# Designing a minibinder for a bacterial NusG-like protein

The target is a bacterial NusG-like N-terminal domain-containing protein.

Target sequence: MKKKWLIASYKSNEVKRLERNLLNQNFDYYLPKITTKKINSKSKEEILFPGYIFVNTCLENYTTLKYTMGIKNIIKFGDNISCMSNDEIESMQVAEKTSKINPVAPQIQVGQDAIISKGSLKGSMVKICSLPSKERAGILLTFLGSMRRVSIPINHLTF

Starting binder sequence: MSKEEELKIIREALKKAIEIKEEVQKEYDEEVKKKGKLSLATFLEYLSIFSPIDMEIEEHEEELQ

Predicted structure:
């Protein structure tokens, strides 16, 4: 019996109940977090992808996982269940530990507001929707009545 | 603003958020179909987009109850 890493969705405001239910059913899970440190020296851990959790289990336990209280769905690629390798999860865990160990710099968070400081959209207020690297942010722009995802250098943003 | 006007605005925002999610989901599914499997970095980029959209949808659904 080989365990695989499945990706599940959950209601973001029920994460603590979900963790308890997963532990009570003996599921191994990984819930990646990022440590942010605010200017006033308070550290805060936040879930990196609210609403998404990684569960290491045998496929025989798929139904038990799917109907665990707090789980919305198991993520699929088309008709197939998405599985991550142990190496992929270990890479995420290493990146998470490195982020927690690093000294405080001003931390940019998903959901944080910013102002574009350069280019034709200078002065626009935007919301950070992703942080693919330390040098770039994904933002959601409302433009011509539609919302668009845009990648932008972080040094083009003022917080 | 009346209650009915507030609910209409929330329903429109919910509808737009769902449309955006469907559009991103379609991009995700097409990329997976072409490549078979995404790199970890690309997969995490999609999660970082889905997560805030899902939270917005959840918030609006609660507002309509």
């Amino acid at each position: 019996m080989k365990k695989k890493w499945l990706i599940a969705s959950y209601k973001s405001n029920e994460v603590k109940r979900l963790e308890r239910n997963l532990l009570n059913q003996n599921f191994d899970y990984y819930l990646p977090k990022i440590t942010t440190k605010k200017i006033n020296s308070k550290s805060k851990e936040e879930i990196l992808f609210p609403g998404y959790i990684f569960v290491n289990t045998c496929l025989e336990n798929y139904t038990t996982l799917k109907y665990t209280m707090g789980i919305k769905n198991i993520i699929k690629f088309g008709d197939n269940i998405s599985c991550m390798s142990n190496d992929e999860i270990e890479s995420m865990q290493v990146a998470e530990k490195t982020s927690k160990i690093n000294p405080v710099a001003p931390q940019i968070q998903v959901g944080q507001d910013a102002i574009i400081s350069k280019g034709s959209l200078k002065g626009s207020m935007v919301k950070i929707c992703s942080l693919p690297s330390k040098e770039r942010a994904g933002i959601l722009l409302t433009f011509l009545g539609s919302m668009r995802r845009v990648s932008i250098p972080i040094n083009h943003l003022t917080f | 603003m009346s209650k009915e006007e507030e609910l209409k605005i929330i329903r429109e925002a919910l509808k737009k958020a769902i449309e955006i999610k469907e559009e991103v989901q379609k991009e995700y599914d097409e990329e997976v179909k072409k490549k078979g499997k995404l790199s970890l970095a690309t997969f995490l980029e999609y999660l970082s987009i889905f997560s805030p959209i899902d939270m917005e949808i959840e918030e609006h659904e609660e507002e309509l109850q």

All structures and binding effects here are computed rather than measured, and may be mistaken.

## Design 1: S48N

Binder S48, in helix 2, only grazes target F49. With S48N, the design ranks lower than the starting binder, which remains the current lead. The variant cannot be placed reliably on the target, so its contacts offer no explanation.

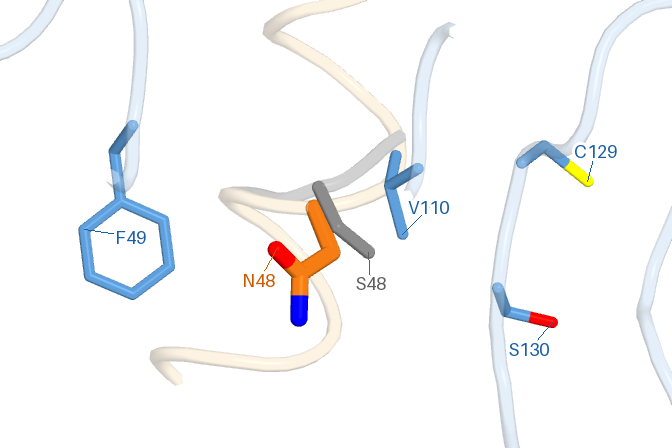
S48N near target F49, V110, C129 and S130, with the old side chain gray, the new one orange and target residues blue. Each close-up shows one of several predicted models, with close polar atoms joined by dashes; the text follows the consensus of the predictions, so the two can differ.

## Design 2: Y28L

Y28L replaces a helix 1 tyrosine that rests against target F77. Predicted binding is stronger, and this becomes the current lead.

L28 keeps that contact, and the binder shifts so that its Q25 and D29 also meet target F77. Q25 gains a hydrogen bond to the backbone of target K76, while binder E62 loses one to target N13. The smaller leucine probably lets helix 1 settle more snugly.

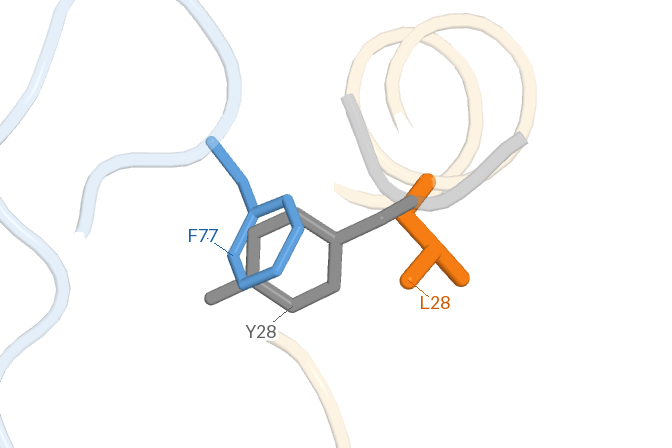
Y28L beside target F77, with the old binder overlaid on the new pose.

## Design 3: M55I, E56Q and E58K

In helix 2, binder M55 touches target P50, binder E56 has no steady partner, and binder E58 lies against target K11 and hydrogen-bonds to target S12. The triple mutant scores below the current lead and is dropped.

In a shifted pose, I55 still touches target P50 and Q56 remains unpaired, but K58 only brushes target S12 and N13. The lost hydrogen bonds are a plausible cause, although no mutation is isolated.

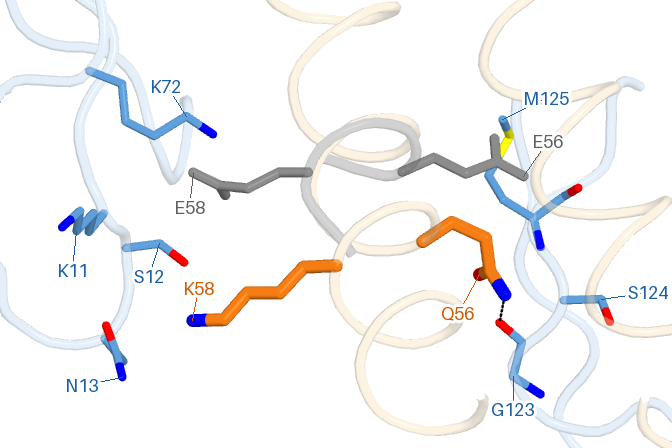
E58K and E56Q with target residues including K11, S12, N13 and K72.

## Design 4: E6I, E27Q and E61D

Binder E6 and E27 in helix 1 and E61 in helix 2 all lack steady target contacts. Mutating them together makes predicted binding much weaker, so the current lead stands. No dependable pose emerges, and the original contacts do not explain the loss.

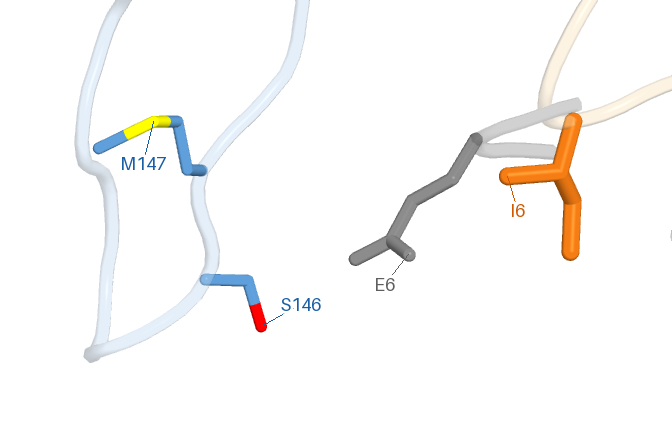
E6I near target S146 and M147, with the variant overlaid on the earlier pose.

## Design 5: P52S

Binder P52 lies within helix 2, without a consistent target partner. P52S ranks higher and is carried forward.

S52 just reaches target V110, and the binder shifts, losing the contacts its Q25 and D29 gained in design 2. The benefit may instead lie in the backbone: serine restores an amide hydrogen that proline lacks, which could relax the helix.

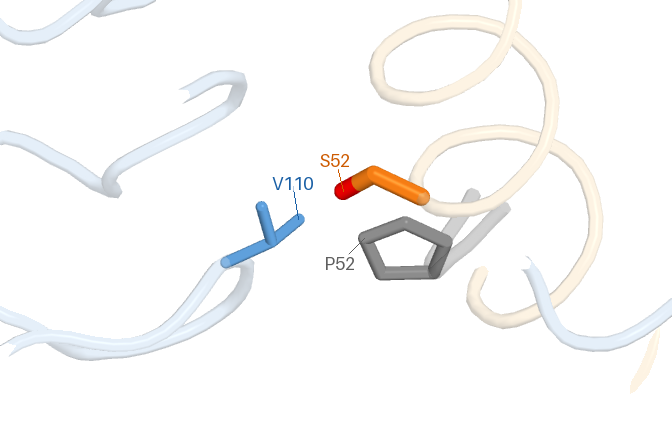
P52S beside target V110, with the old binder overlaid on the new pose.

## Design 6: V32A, L47F and E58R

Binder V32, in helix 1, touches target F77. In helix 2, L47 nestles among target F49, Y52 and F54, and E58 engages target K11 and S12. The combination is expected to be a much weaker binder and is discarded.

Its placement is uncertain. Lost packing, crowding and charge reversal could each contribute.

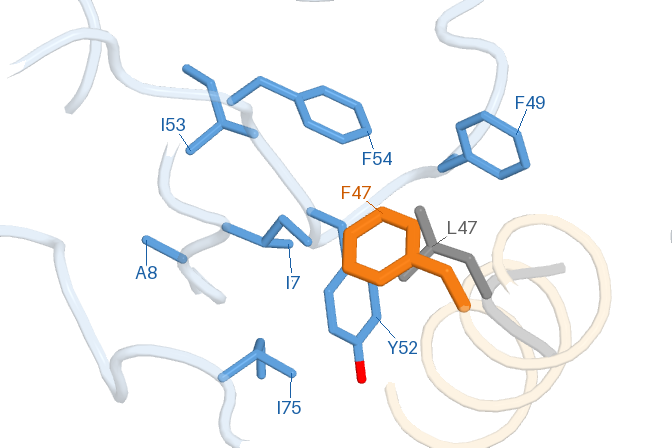
L47F among target I7, F49, Y52 and F54, with the variant overlaid on the earlier pose.

## Design 7: S52T

S52T adds a methyl group to the helix 2 serine that grazes target V110. Predicted binding is essentially unchanged, and the current lead keeps serine. After a shift, T52 brushes target R149 instead, suggesting that the methyl finds little to grip.

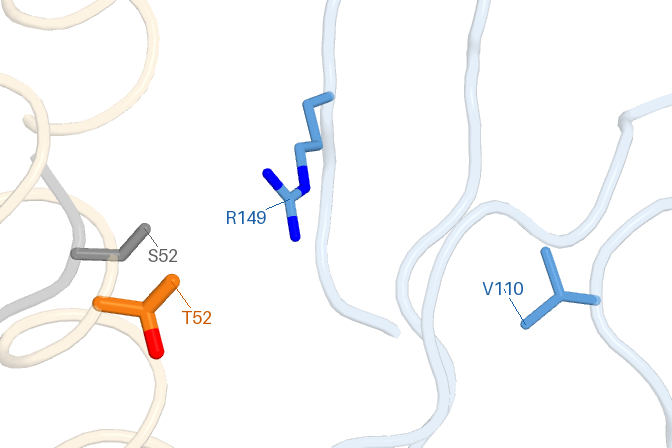
S52T with target V110 and R149.

## Design 8: E58R

E58R alone replaces the helix 2 glutamate that touches target K11 and hydrogen-bonds to the backbone and side chain of target S12. It scores below the current lead, so E58 stays.

The pose shifts, and R58 leans on target N13 without those bonds. Both arginine and lysine lose them, suggesting that this site prefers a negatively charged hydrogen-bond acceptor. The steeper fall in design 6 implies that V32A, L47F or both add a further cost.

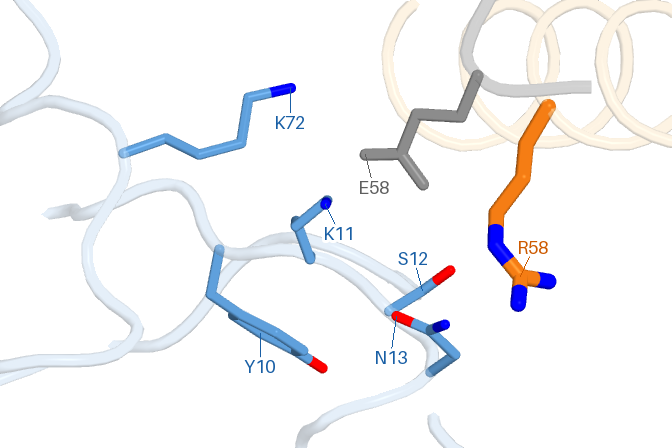
E58R with target Y10, K11, S12, N13 and K72.

## Design 9: K16A

Binder K16, in helix 1, makes no lasting target contact. Trimming it to alanine leaves the ranking about level, and the mutation is not kept. A16 only skims target R149 in a shifted pose, so this position probably contributes little.

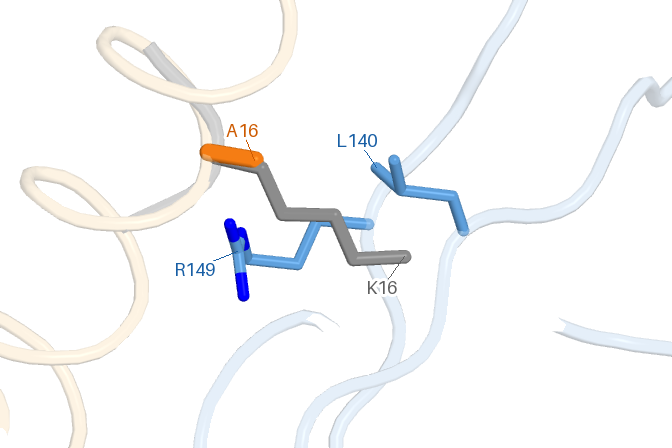
K16A near target L140 and R149, with the old binder overlaid on the new pose.

## Design 10: L47W

L47W puts tryptophan in place of the helix 2 leucine that meets target F49, Y52 and F54. The design ranks far lower and is set aside. No reliable complex is predicted, but a likely reason is that the double ring is too bulky for this aromatic pocket.

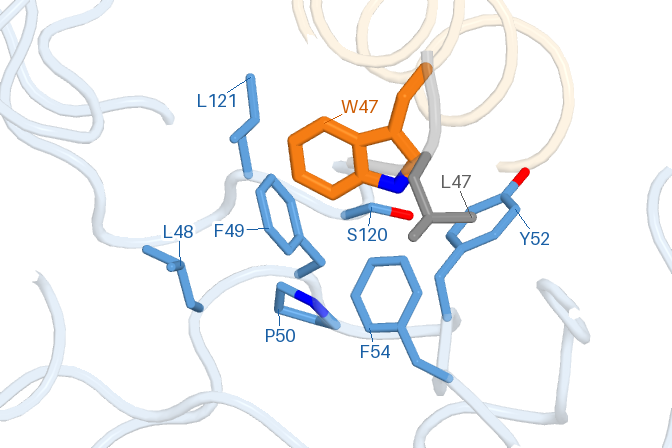
L47W with target residues including F49, P50, Y52 and F54.

## Design 11: F43K

Binder F43, early in helix 2, presses against target I7, F77 and M84. The F43K variant is expected to be a stronger binder and becomes the current lead.

K43 still touches target F77 and M84, and adds a hydrogen bond to the backbone of target C83. It also forms a salt bridge with target E88, which binder K37 gives up. As the pose shifts, binder L38 reaches target F77 and binder L47 reaches target I7. The site apparently needs no aromatic ring: lysine's carbon chain can cover the nonpolar surface while its tip meets the polar rim.

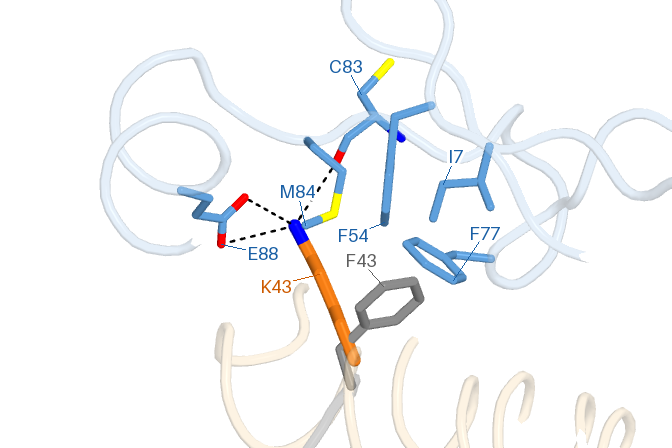
F43K with target I7, F54, F77, C83, M84 and E88.

## Design 12: L28Y

L28Y restores the original helix 1 tyrosine where leucine touches target F77. Predicted binding is weaker, and leucine is retained.

Y28 keeps that contact and hydrogen-bonds to target S82. However, the pose shifts, separating binder L38 and K43 from target F77, and binder D29 from target G78. The new bond seems not to repay the lost packing.

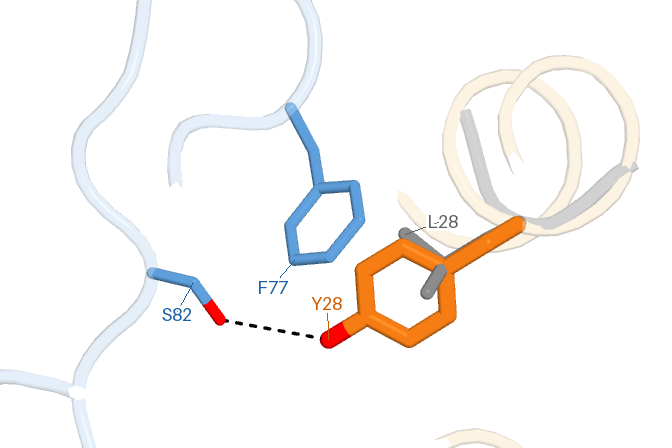
L28Y with target F77 and S82, with the old binder overlaid on the new pose.

## Design 13: K43P, L44F and L47V

These mutations cluster in helix 2. Binder K43 engages target F77, C83, M84 and E88; binder L44 touches target F49 and M92; and binder L47 meets target I7, F49, Y52 and F54. The design scores above the current lead and replaces it.

The binder adopts a different pose. P43 rests on target M84 and E88 without lysine's polar bonds, F44 spans target F49, M84, E88 and M92, and V47 keeps leucine's partners except target F54. More bulk at 44 may complement less at 47, and proline is often tolerated near a helix's start, but no single mutation can be credited.

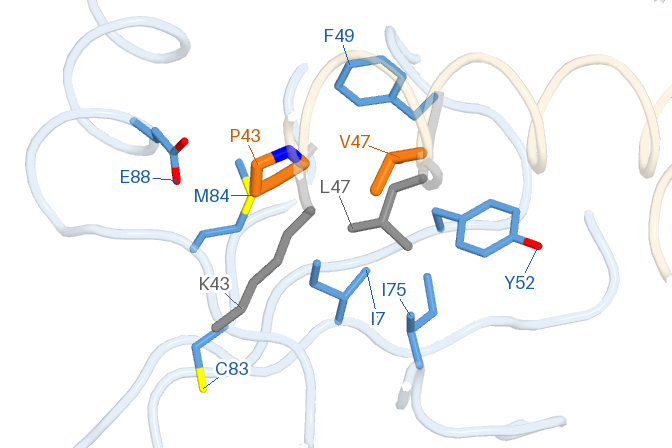
L47V and K43P near target I7, F49, Y52, M84 and E88, with the old binder overlaid on the new pose.

## Design 14: E23L, E27A and Y46E

In the current lead, helix 1 residues E23 and E27 form salt bridges with target R148, and E27 also touches target L144. Binder Y46, in helix 2, lies against target F77 and hydrogen-bonds to target S82. Predicted binding is far weaker with these mutations, and none is kept.

The variant has no trustworthy pose. Removing the salt bridges and placing a charge beside target F77 could both be costly, but their effects cannot be separated.

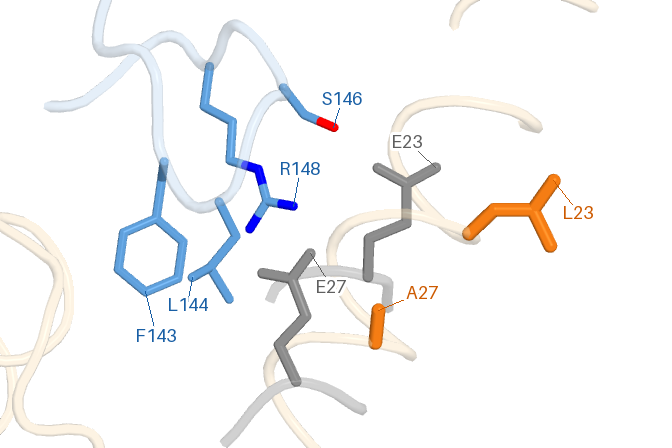
E27A and E23L near target F143, L144, S146 and R148, with the variant overlaid on the earlier pose.

## Design 15: A41G

Binder A41, in the loop between the helices, lightly brushes target S120. A41G scores far below the current lead, so alanine stays.

G41 has no steady contact, and binder F50 loses touch with target I75. These small changes hardly explain so large a drop. Glycine may make the loop too flexible to position helix 2.

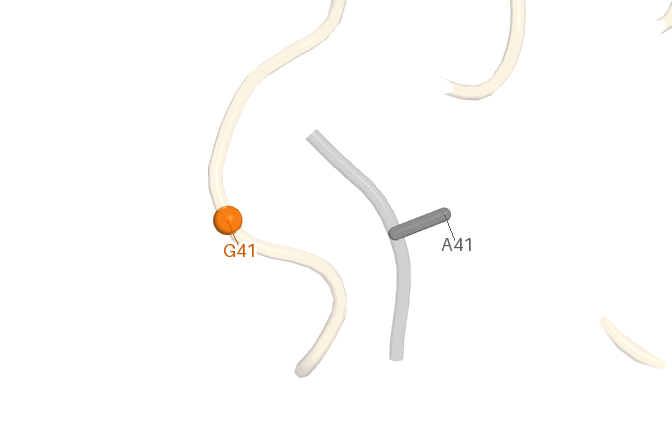
A41G, with the old binder overlaid on the new pose and no target residue close enough to draw.

## Design 16: V47M

Binder V47, in helix 2, sits against target I7, F49 and Y52. With methionine here the design ranks lower, leaving the current lead in place.

M47 reaches target F54 and M84 but leaves target Y52. Binder Y46 trades packing against target S82 for target I7, and binder F50 loses target I75. The longer side chain probably disturbs its neighbors, consistent with the size limit suggested by L47W.

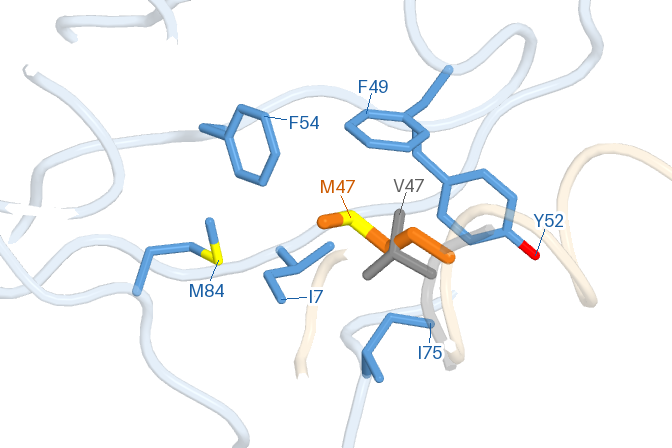
V47M among target I7, F49, Y52, F54, I75 and M84.

## Design 17: L28Y

Binder L28 still touches target F77 in the pose adopted in design 13. In this setting, L28Y is expected to give a much weaker binder and is dropped.

Y28 retains the contact and hydrogen-bonds to target R149, and the shifted binder gains some packing elsewhere. Yet binder Q25 leaves target F77, binder P43 leaves target E88, and binder Y46 loses its hydrogen bond to target S82. Accommodating tyrosine again appears to cost more than its new bond returns.

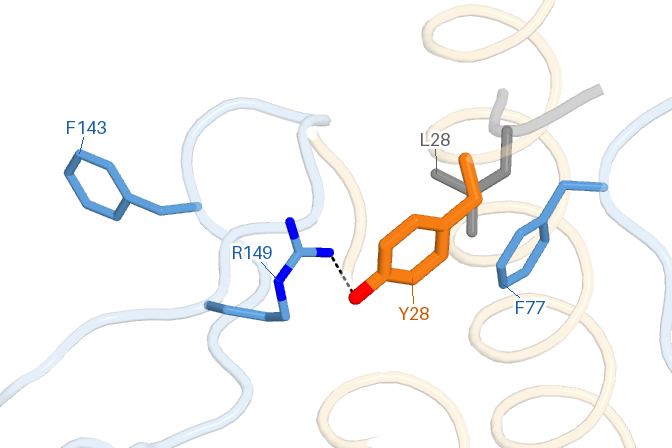
L28Y with target F77, F143 and R149.

## Design 18: L28F

L28F replaces the same leucine, beside target F77, with a ring lacking tyrosine's hydroxyl. It ranks far lower, and the current lead holds.

F28 still meets target F77, but the pose shifts. Despite some new packing, binder Q25 and P43 lose the same contacts as in design 17, and binder V32 leaves target N80. Since both aromatic residues fare poorly, the ring's bulk is a likelier cause than the hydroxyl.

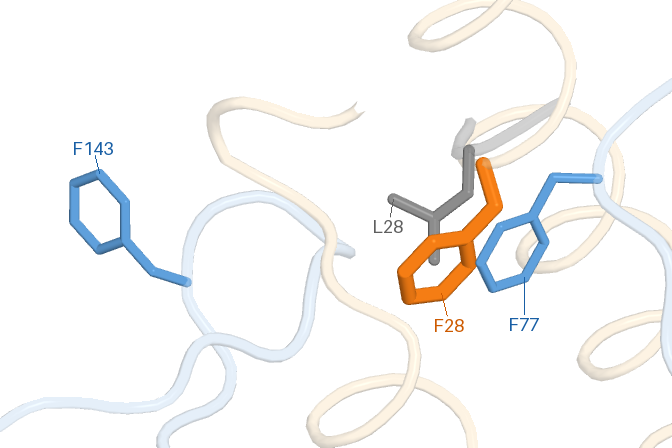
L28F with target F77 and F143.

## What this target wants from a binder

Design 13 is the best overall and ranks far higher than the start. It carries Y28L, F43P, L44F, L47V and P52S, and its interface is predicted with confidence.

Final sequence: MSKEEELKIIREALKKAIEIKEEVQKELDEEVKKKGKLSLATPFEYVSIFSSIDMEIEEHEEELQ

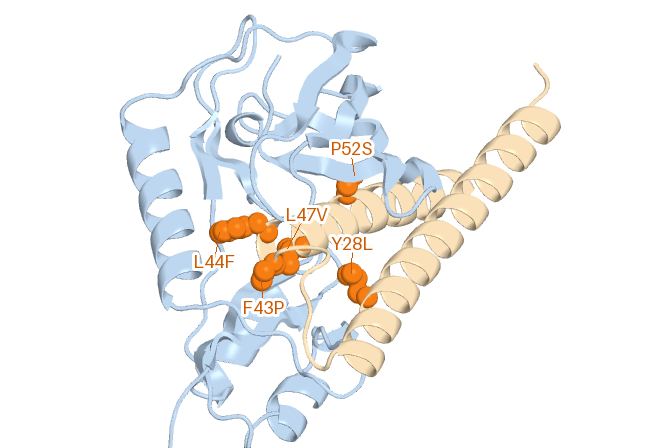
The final complex, with the target pale blue, the binder pale orange and side chains that differ from the start as orange spheres.

The predictions favor a hydrophobic center with closely matched side-chain sizes. Binder position 28 prefers leucine against target F77, which binder V32, L38, Y46 and F50 also touch. Position 47 suits a compact aliphatic residue against target I7, F49 and Y52, with valine favored as part of a set with P43 and F44. Alanine is preferred to glycine at 41, and serine or threonine to proline at 52.

Around this center, the modelled interface is polar. Glutamate at binder position 58, hydrogen-bonded to target S12, has direct support from a single mutation. Binder E23 and E27 pair with target R148, binder E56 with target R149, binder E45 with target S120, and binder D54 with target Y52, although none of these is tested alone.

The predictions argue against aromatic rings at binder position 28, long or bulky residues at 47, positive charge at 58 and, at least in the starting binder, asparagine at 48. They also caution against gaining a hydrogen bond at the expense of the surrounding packing.